The starting design is a nanobody of 126 residues, modelled against an osmoprotectant transport system ATP-binding protein from Cytophagales. The target sequence may represent a single domain of that protein.

Target sequence: MDPLVLEHVYHTYNGQPALSDVSLRFHEKKITAVVGRSGSGKSTLLQVLNGMLRPGQGKVFFQGQPFDYSRAAALRLQMGYVIQGIGLFPHLTVAQNILINTRLQRSTSGADSLARMHLLMQLMNLPEAYGKKYPHELSGGEQQRVGICRALLPNPTVLLMDEPLGALDSITREDIQREILQLQQSEQRTVVIITHNPQEALALGDYIVVLEAGKVLQYDTKENVLKSPANALVERLTTTRSV

Starting nanobody sequence: QVQLVESGGGLVQAGGSLRLSCAVSGRTSSVNVVGWFRQAPGKEREFVAGIIWKTGSAYVADSAKGRFTISRDNAKNSVYLQMDSLKPEDTALYYCAATIFNYSYSSSNEDAYDYWGQGTQVTVSS

Backbone model:
């Protein structure tokens, strides 16, 4: 069962279209990468997916049920979220940051949470001893790895990643991309990545969504988007280049 | 919620023509893309042609380009595959399929299509 489905979603801000006829399903246990430039509607799409925004028209389904906006906060607890600004609490240790959401898991013991934290840190190439460090003692790449561990600690059904690698140098970006893919092999889940960087989308996505001016220009497997780009804009966006 | 019924298959001589129909019913206003696939005995199912329901924009796979045409008639809620200059290698079970999602209409990805017909047999004799 696909955990997130949008059917004919429209949204406007002050009469200006932000999303127009967006119909997407986020395939179970697959990575879907949504790529779009500034103004494409990707931020609006993200807010629809996490329940912060009720679209003006259309239907949104979570785990086969119509989205219940009266319980949106409860729905967001079933999602992991990786934000662009990393968002670690500077006064908390790495371990305290990763475990911050353990109160949201009803049947998890403290020992089970610690074991999971160590597993996630190992999968993300963070030394166990780093658990006692504070965020300022870490590189930006190490801080982002901590943010990913934090998002995955509750073992969410859906992981939403908002520009997850946007501030990192190219070598660190490539390393974390490999780690995300290895983690996906180990713990398959539905992942949605929102990015302006086509190379990040191509590196991570099983499926690619190209979003422009609130419309889906192309939605297909990565292989089909590369083989048969829908138009010249998609072709330019998916052409390999360093920037 | 969307149902598809193919018709128009049959036996035809090489070099002949055949027109397949796909009747679309149910929530037809939600349909985004309709495609034709085919499966020859012992082979994997392959994409033949696709069309955007609302605009009529069409794509035909390379194996059929220049010989097959896909079209629609929204008044009859139907999609057609006109097959000309038929060859024995066109012998297959032909399926129509539909999706309500924004998948590419040129997509060979079968997982993009949620609704499938039962198929209609096309046999081309030499």
């Amino acid at each position: 069962m696909d955990p997130l489905v949008l059917e004919h979603v429209y949204h406007t801000y002050n009469g200006q279209p932000a999303l127009s006829d967006v119909s997407l399903r986020f395939h179970e246990k697959k990575i879907t990468a949504v790529v779009g430039r500034s103004g494409s509607g990707k931020s609006t799409l993200l807010q629809v997916l996490n329940g912060m925004l009720r679209p003006g028209q259309g239907k949104v389904f979570f785990q086969g049920q119509p989205f219940d906006y009266s319980r949106a906060a409860a729905l967001r607890l079933q999602m992991g979220y990786v934000i662009q600004g990393i968002g670690l609490f500077p006064h908390l240790t790495v371990a305290q940051n990763i475990l911050i959401n353990t109160r949201l898991q009803r049947s998890t013991s403290g020992a089970d949470s610690l074991a999971r934290m160590h597993l996630l840190m190992q999968l993300m190439n963070l030394p166990e001893a780093y658990g006692k460090k504070y965020p300022h003692e870490l590189s930006g790449g190490e801080q982002q790895r901590v943010g990913i561990c934090r998002a995955l600690l509750p073992n969410p059904t859906v992981l939403l990643m908002d520009e997850p690698l946007g501030a990192l140098d190219s070598i660190t970006r490539e390393d974390i991309q490999r780690e995300i893919l290895q983690l996906q092999q180990s713990e398959q889940r539905t992942v949605v990545i929102i990015t302006h960087n086509p190379q990040e989308a191509l590196a991570l996505g099983d499926y690619i969504v190209v979003l422009e001016a609130g419309k889906v220009l192309q939605y297909d497997t990565k292989e089909n988007v590369l083989k048969s780009p829908a138009n010249a804009l998609v072709e330019r966006l998916t052409t390999t280049r360093s920037v | 919620q969307v149902q598809l019924v193919e018709s128009g298959g049959g036996l035809v001589q090489a070099g002949g023509s055949l027109r397949l129909s796909c009747a679309v019913s149910g929530r037809t206003s939600s349909v985004n893309v309709v495609g034709w696939f085919r499966q020859a005995p012992g082979k994997e199912r392959e994409f033949v042609a696709g069309i955007i329901w609302k605009t009529g924009s069409a794509y035909v796979a390379d194996s059929a380009k220049g010989r097959f045409t896909i079209s629609r008639d929204n008044a009859k809620n139907s999609v057609y595959l006109q097959m000309d200059s038929l060859k024995p290698e066109d012998t297959a079970l032909y399926y129509c399929a539909a999706t309500i999602f924004n998948y590419s209409y040129s997509s060979s990805n079968e997982d993009a299509y949620d609704y499938w017909g039962q198929g209609t047999q096309v046999t081309v004799s030499s």

Residues are numbered sequentially along each chain, not by an antibody scheme. All structures and binding effects described here are computed, and none comes from a laboratory measurement.

The nanobody sits on a largely β-stranded surface, which it meets mainly through CDR3. Binder residues I100 to S104 run across the target strands, with N102 and S104 making backbone-to-backbone hydrogen bonds to target S23 and Y219, respectively. Binder F101 lies against target V5, S23, L24 and R25, and binder D114 forms a salt bridge with that arginine. In CDR1, S30 contacts target H8, while R27 sits near the like-charged target K59. Each design below adds a substitution to the reference, meaning the best design up to that point.

The first substitution, N102->F, replaces a CDR3 asparagine that hydrogen-bonds to the backbone of target D21 and S23 and rests against S23 and V216. With this change, the binder is predicted to bind far less tightly, and the starting design remains the reference. No reliable bound arrangement emerges, so the new contacts cannot be described. A phenyl ring cannot supply the hydrogen bonds of an amide, and it is probably too bulky for a site so close to the target backbone.

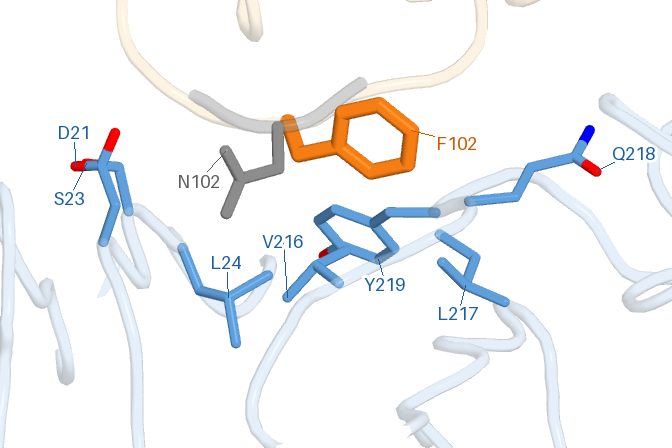
N102->F beside target D21, S23, L24 and V216 to Y219, with the old side chain in gray, the new one in orange and target residues in blue. Throughout, dashed lines are the polar contacts of just the one model drawn; the text follows the consensus of the predictions, so the two can differ.

Y105->V changes a CDR3 tyrosine that has no persistent contact with the target. The model suggests that this leaves affinity higher than before, and the design becomes the reference. The valine makes no lasting contact either, so the contacts do not explain the gain. One possibility is that a β-branched residue favors an extended backbone next to the paired segment.

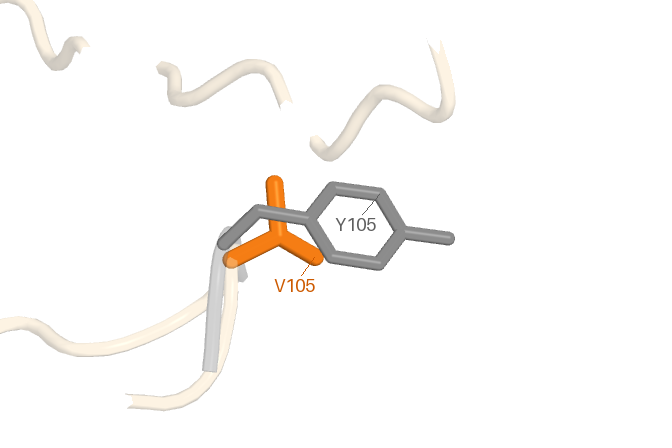
Y105->V, with no target residue near enough to be drawn.

A58->S alters a CDR2 alanine that does not engage the target. Under this substitution, predicted binding is essentially unaffected, and the reference keeps A58. The serine also stays out of the interface, where its added hydroxyl presumably matters little.

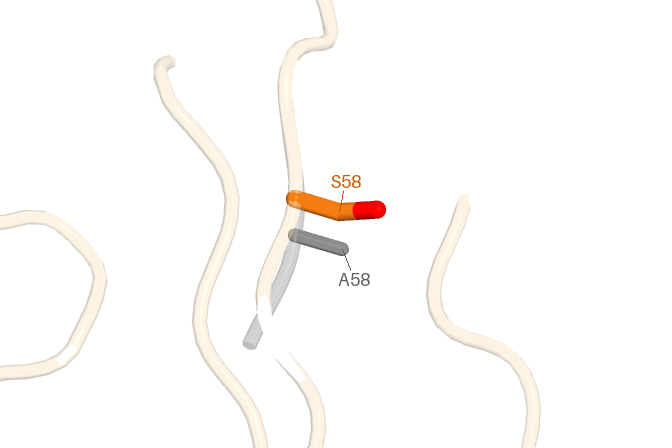
A58->S, with no target residue within drawing range.

V33->A shortens a CDR1 valine that likewise has no regular target contact. Once it is made, the modelled interaction is undermined, and the substitution is dropped. The alanine does not reach the target, but binder S104 loses its hydrogen bond to target Q218 and its packing against D220. The valine may therefore help to support CDR3 from within the nanobody.

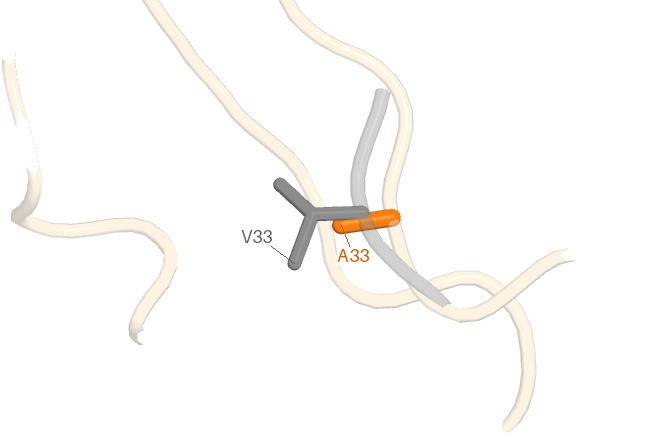
V33->A, shown without target residues because none lies close enough.

S106->Y replaces a CDR3 serine that only grazes target S228. The resulting binder appears in the model to bind less tightly, so S106 stays. The tyrosine does settle against S228, yet this extra contact brings no net benefit. The contacts leave the loss unexplained, although a rigid ring may be awkward to accommodate here.

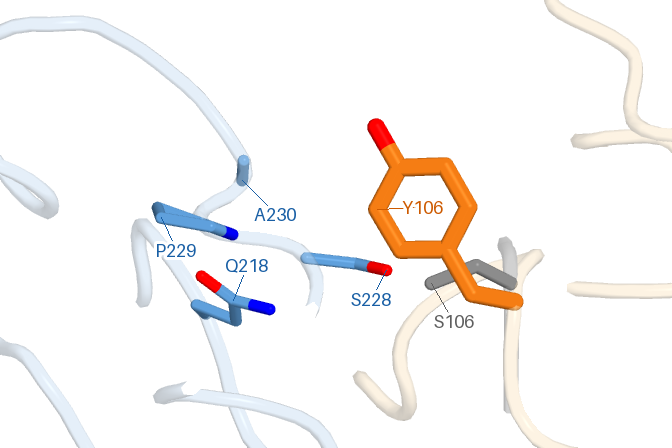
S106->Y near target Q218, S228, P229 and A230.

S108->P changes a CDR3 serine in marginal contact with N224, a residue in a target helix. Computed affinity is higher than before, and the proline joins V105 in the reference. Its ring packs against N224, while binder N109 gives up a hydrogen bond to target Y207. The closer fit, perhaps together with a stiffer loop, seems to outweigh that loss.

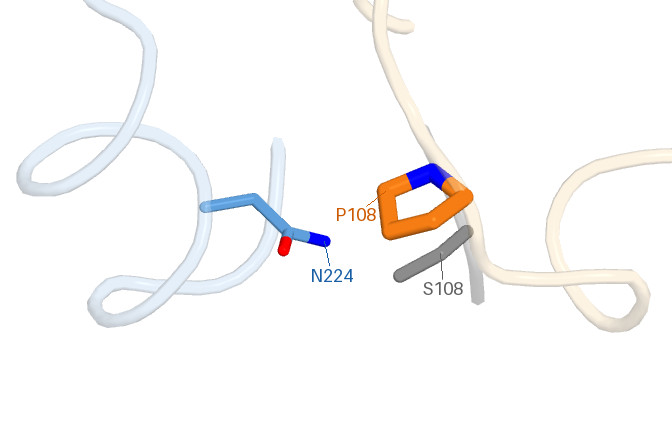
S108->P next to target N224.

A112->H enlarges a CDR3 alanine that just brushes target R25. Under this substitution, predicted binding is better, and the design is carried forward. The histidine both hydrogen-bonds to target Y207 and lies against it, and binder S106 gains a hydrogen bond to target N224. A polar aromatic ring plausibly suits this site because it can reach the tyrosine and engage it in both ways.

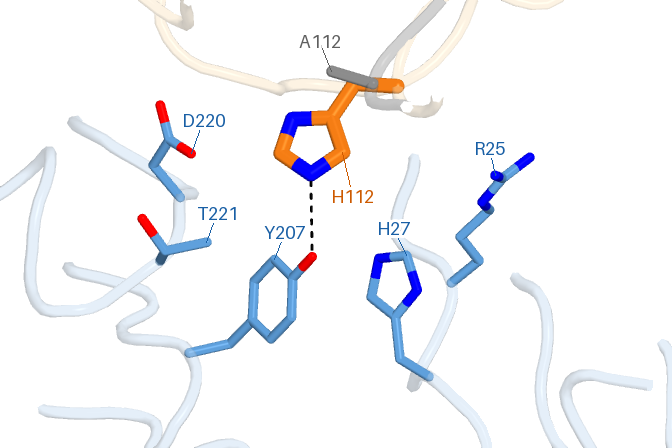
A112->H among target R25, H27, Y207, D220 and T221.

S107->A removes a CDR3 hydroxyl that hydrogen-bonds to target D220. Once it is gone, the computed interaction is weakened, and the reference is unchanged. The alanine rests against target N224 and hydrogen-bonds to it through the backbone, but the bond to D220 disappears, as does the one from binder S106 to N224. The new contacts apparently cannot make up for leaving the carboxylate without this donor.

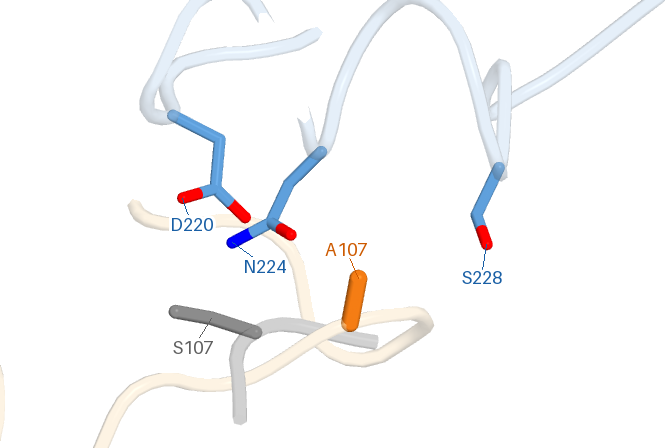
S107->A with target D220, N224 and S228.

S107->T replaces the same serine, the partner of target D220, with a β-branched residue. With threonine, the binder is expected to bind about as tightly, and the reference retains serine. The hydrogen bond to D220 persists. Set beside the alanine result, this suggests that the hydroxyl is the useful feature and that an extra methyl group is tolerated.

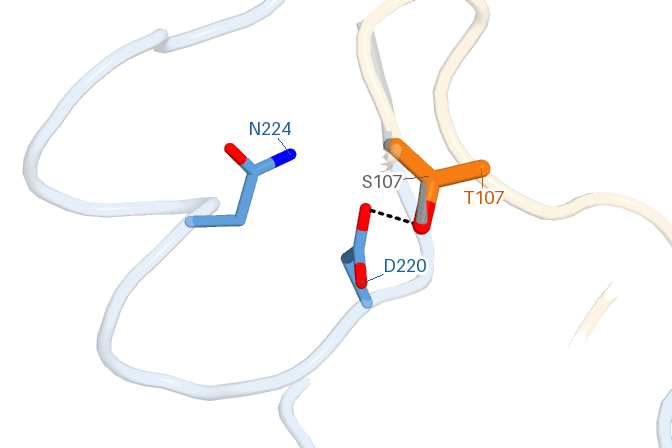
S107->T beside target D220 and N224.

Y103->T replaces a CDR3 tyrosine that hydrogen-bonds to target R25 and H27 and lies against R25 and Y219. The model suggests that this leaves affinity far lower than before, and Y103 is kept. The threonine makes only a hydrogen bond to the backbone of target Y219. Binder S104 and H112 also lose their hydrogen bonds to target D220 and Y207, respectively. Threonine seems too short to carry its hydroxyl to the same partners, and it lacks the ring that probably steadies the surrounding loop.

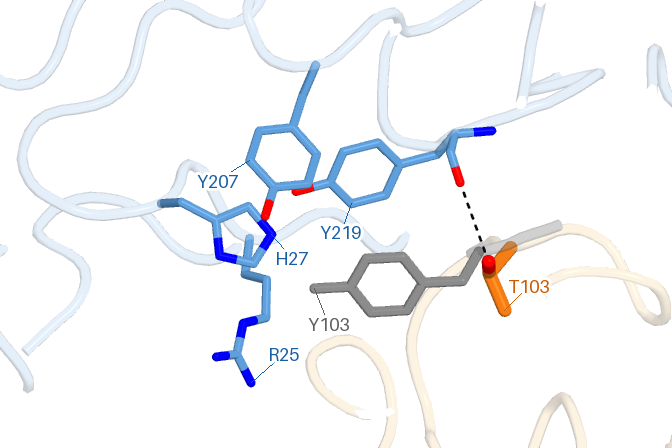
Y103->T among target R25, H27, Y207 and Y219.

S106->I returns to binder position 106, where the serine now hydrogen-bonds to target N224. Under this substitution, predicted binding is much worse, and the design is set aside. The isoleucine finds no lasting partner, and the neighboring contacts rearrange. Binder S104 exchanges its hydrogen bonds to target Q218 and D220 for packing against Q218 and a bond to the Y219 backbone. Binder V105 comes to rest on D220, and binder N102 loses its bond to the backbone of target D21. A branched hydrophobic side chain may shift the way the loop sits.

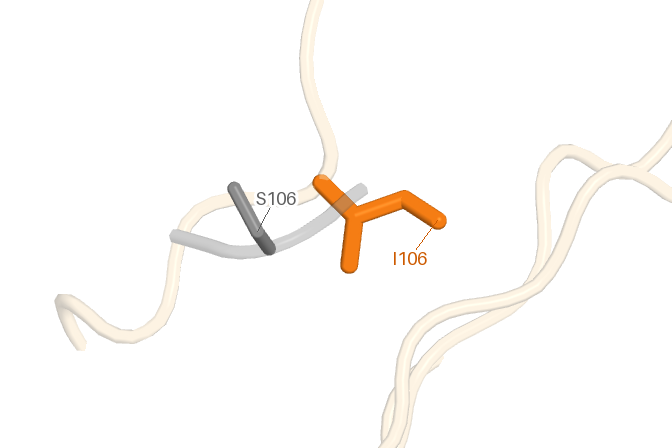
S106->I, with the old binder laid onto the new pose and no target residue close enough to be drawn.

I100->V trims a CDR3 isoleucine that rests against target E7. Once the change is made, the modelled interaction is roughly preserved, and the reference keeps isoleucine. The valine only skims target H8 and S23, and binder S30 no longer packs against H8. A hydrogen bond to target N224 now comes from binder N109 instead of S106. The contact with E7 thus appears to contribute little, or to be offset by these adjustments.

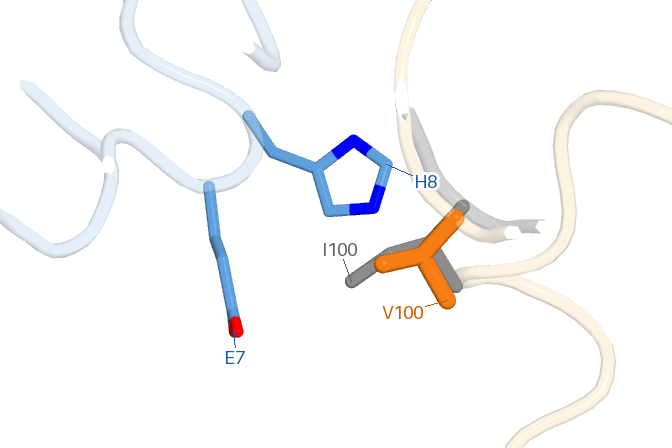
I100->V near target E7 and H8.

S107->D puts a carboxylate in place of the hydroxyl that bonds to target D220. The binder is then predicted to bind far less tightly, and the substitution is not retained. The new aspartate lies close to D220, while binder S104 loses its packing against that residue and binder S106 its bond to target N224. Repulsion between the negative charges would explain why this costs more than alanine, which simply removes the donor.

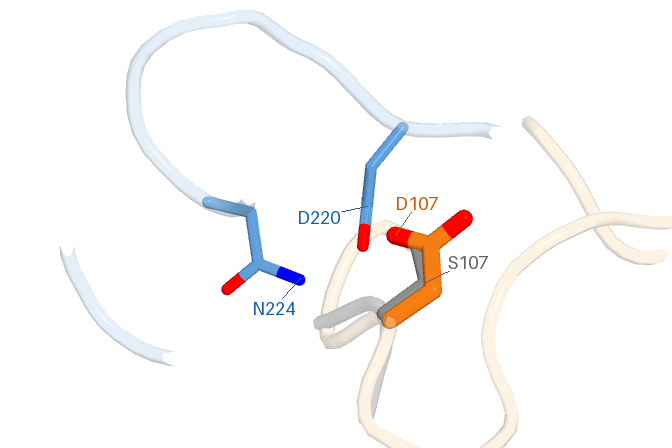
S107->D beside target D220 and N224.

D111->L replaces a CDR3 aspartate whose backbone hydrogen-bonds to target R25. The model leaves affinity about where it was, so D111 remains in the reference. The leucine keeps that bond, and binder H112 adds a backbone bond of its own to R25. Because the contact belongs to the main chain, it probably depends little on the side chain or its charge.

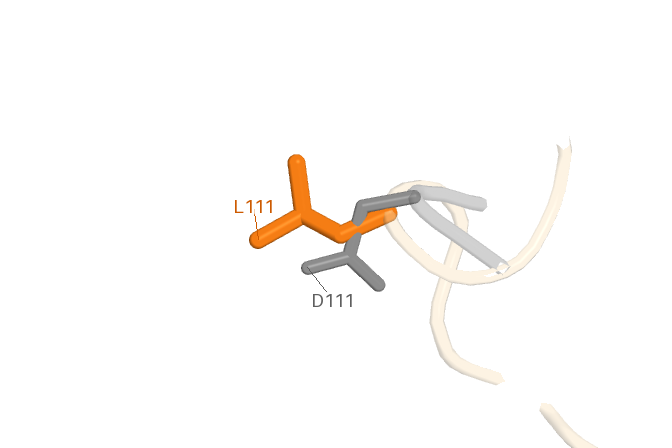
D111->L, with no target residue near enough to appear.

S106->K lengthens the binder serine that hydrogen-bonds to target N224 and gives it a positive charge. Predicted binding is essentially unaffected, and the reference stands. The lysine lies along target S228 and hydrogen-bonds to the backbone of P229, while binder S107 takes over the bond to N224. Against these gains, binder S104 loses its bonds to target Q218 and D220, and binder P108 its packing against N224. Size alone therefore does not account for the tyrosine and isoleucine results. A flexible chain with a polar tip seems able to find compensating contacts.

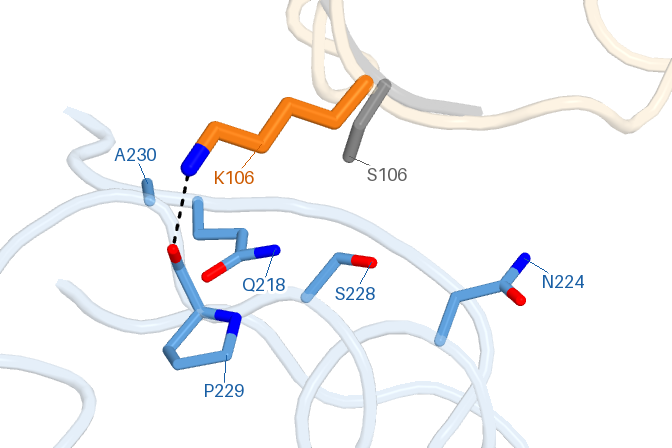
S106->K among target Q218, N224, S228, P229 and A230.

The best design overall carries Y105->V + S108->P + A112->H. It is predicted to bind far better than the starting nanobody, and its interface is modelled with confidence. It retains the backbone pairing with the target strands and also shows a salt bridge between binder K54 in CDR2 and target D21.

Final nanobody sequence: QVQLVESGGGLVQAGGSLRLSCAVSGRTSSVNVVGWFRQAPGKEREFVAGIIWKTGSAYVADSAKGRFTISRDNAKNSVYLQMDSLKPEDTALYYCAATIFNYSVSSPNEDHYDYWGQGTQVTVSS

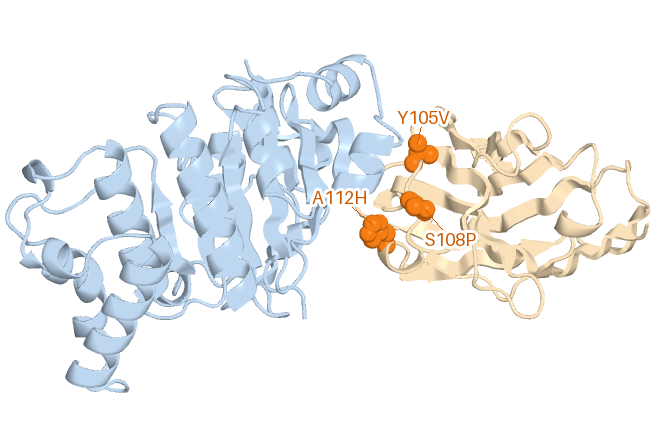
The whole final complex, with the target in pale blue, the binder in pale orange and the side chains that differ from the start as orange spheres.

For this target, the predictions favor a CDR3 that pairs with the backbone at target S23 and Y219 and places polar groups precisely around it. On the binder, they favor asparagine at 102 against the target backbone, tyrosine at 103 spanning target R25, H27 and Y219, and a small hydroxyl residue at 107 facing target D220. Histidine at 112 suits target Y207, and proline at 108 suits target N224. Valine is preferred at both 33 and 105, although neither engages the target directly. Binder F101, S104 and D114 also contribute contacts but were not varied.

Binder position 106 accepts serine or lysine, and positions 58, 100 and 111 tolerate the replacements tried. The predictions argue against a bulky nonpolar ring at 102, shortening of 103 or 33, and tyrosine or isoleucine at 106. They also disfavor removing the hydroxyl at 107, especially in exchange for a negative charge beside target D220.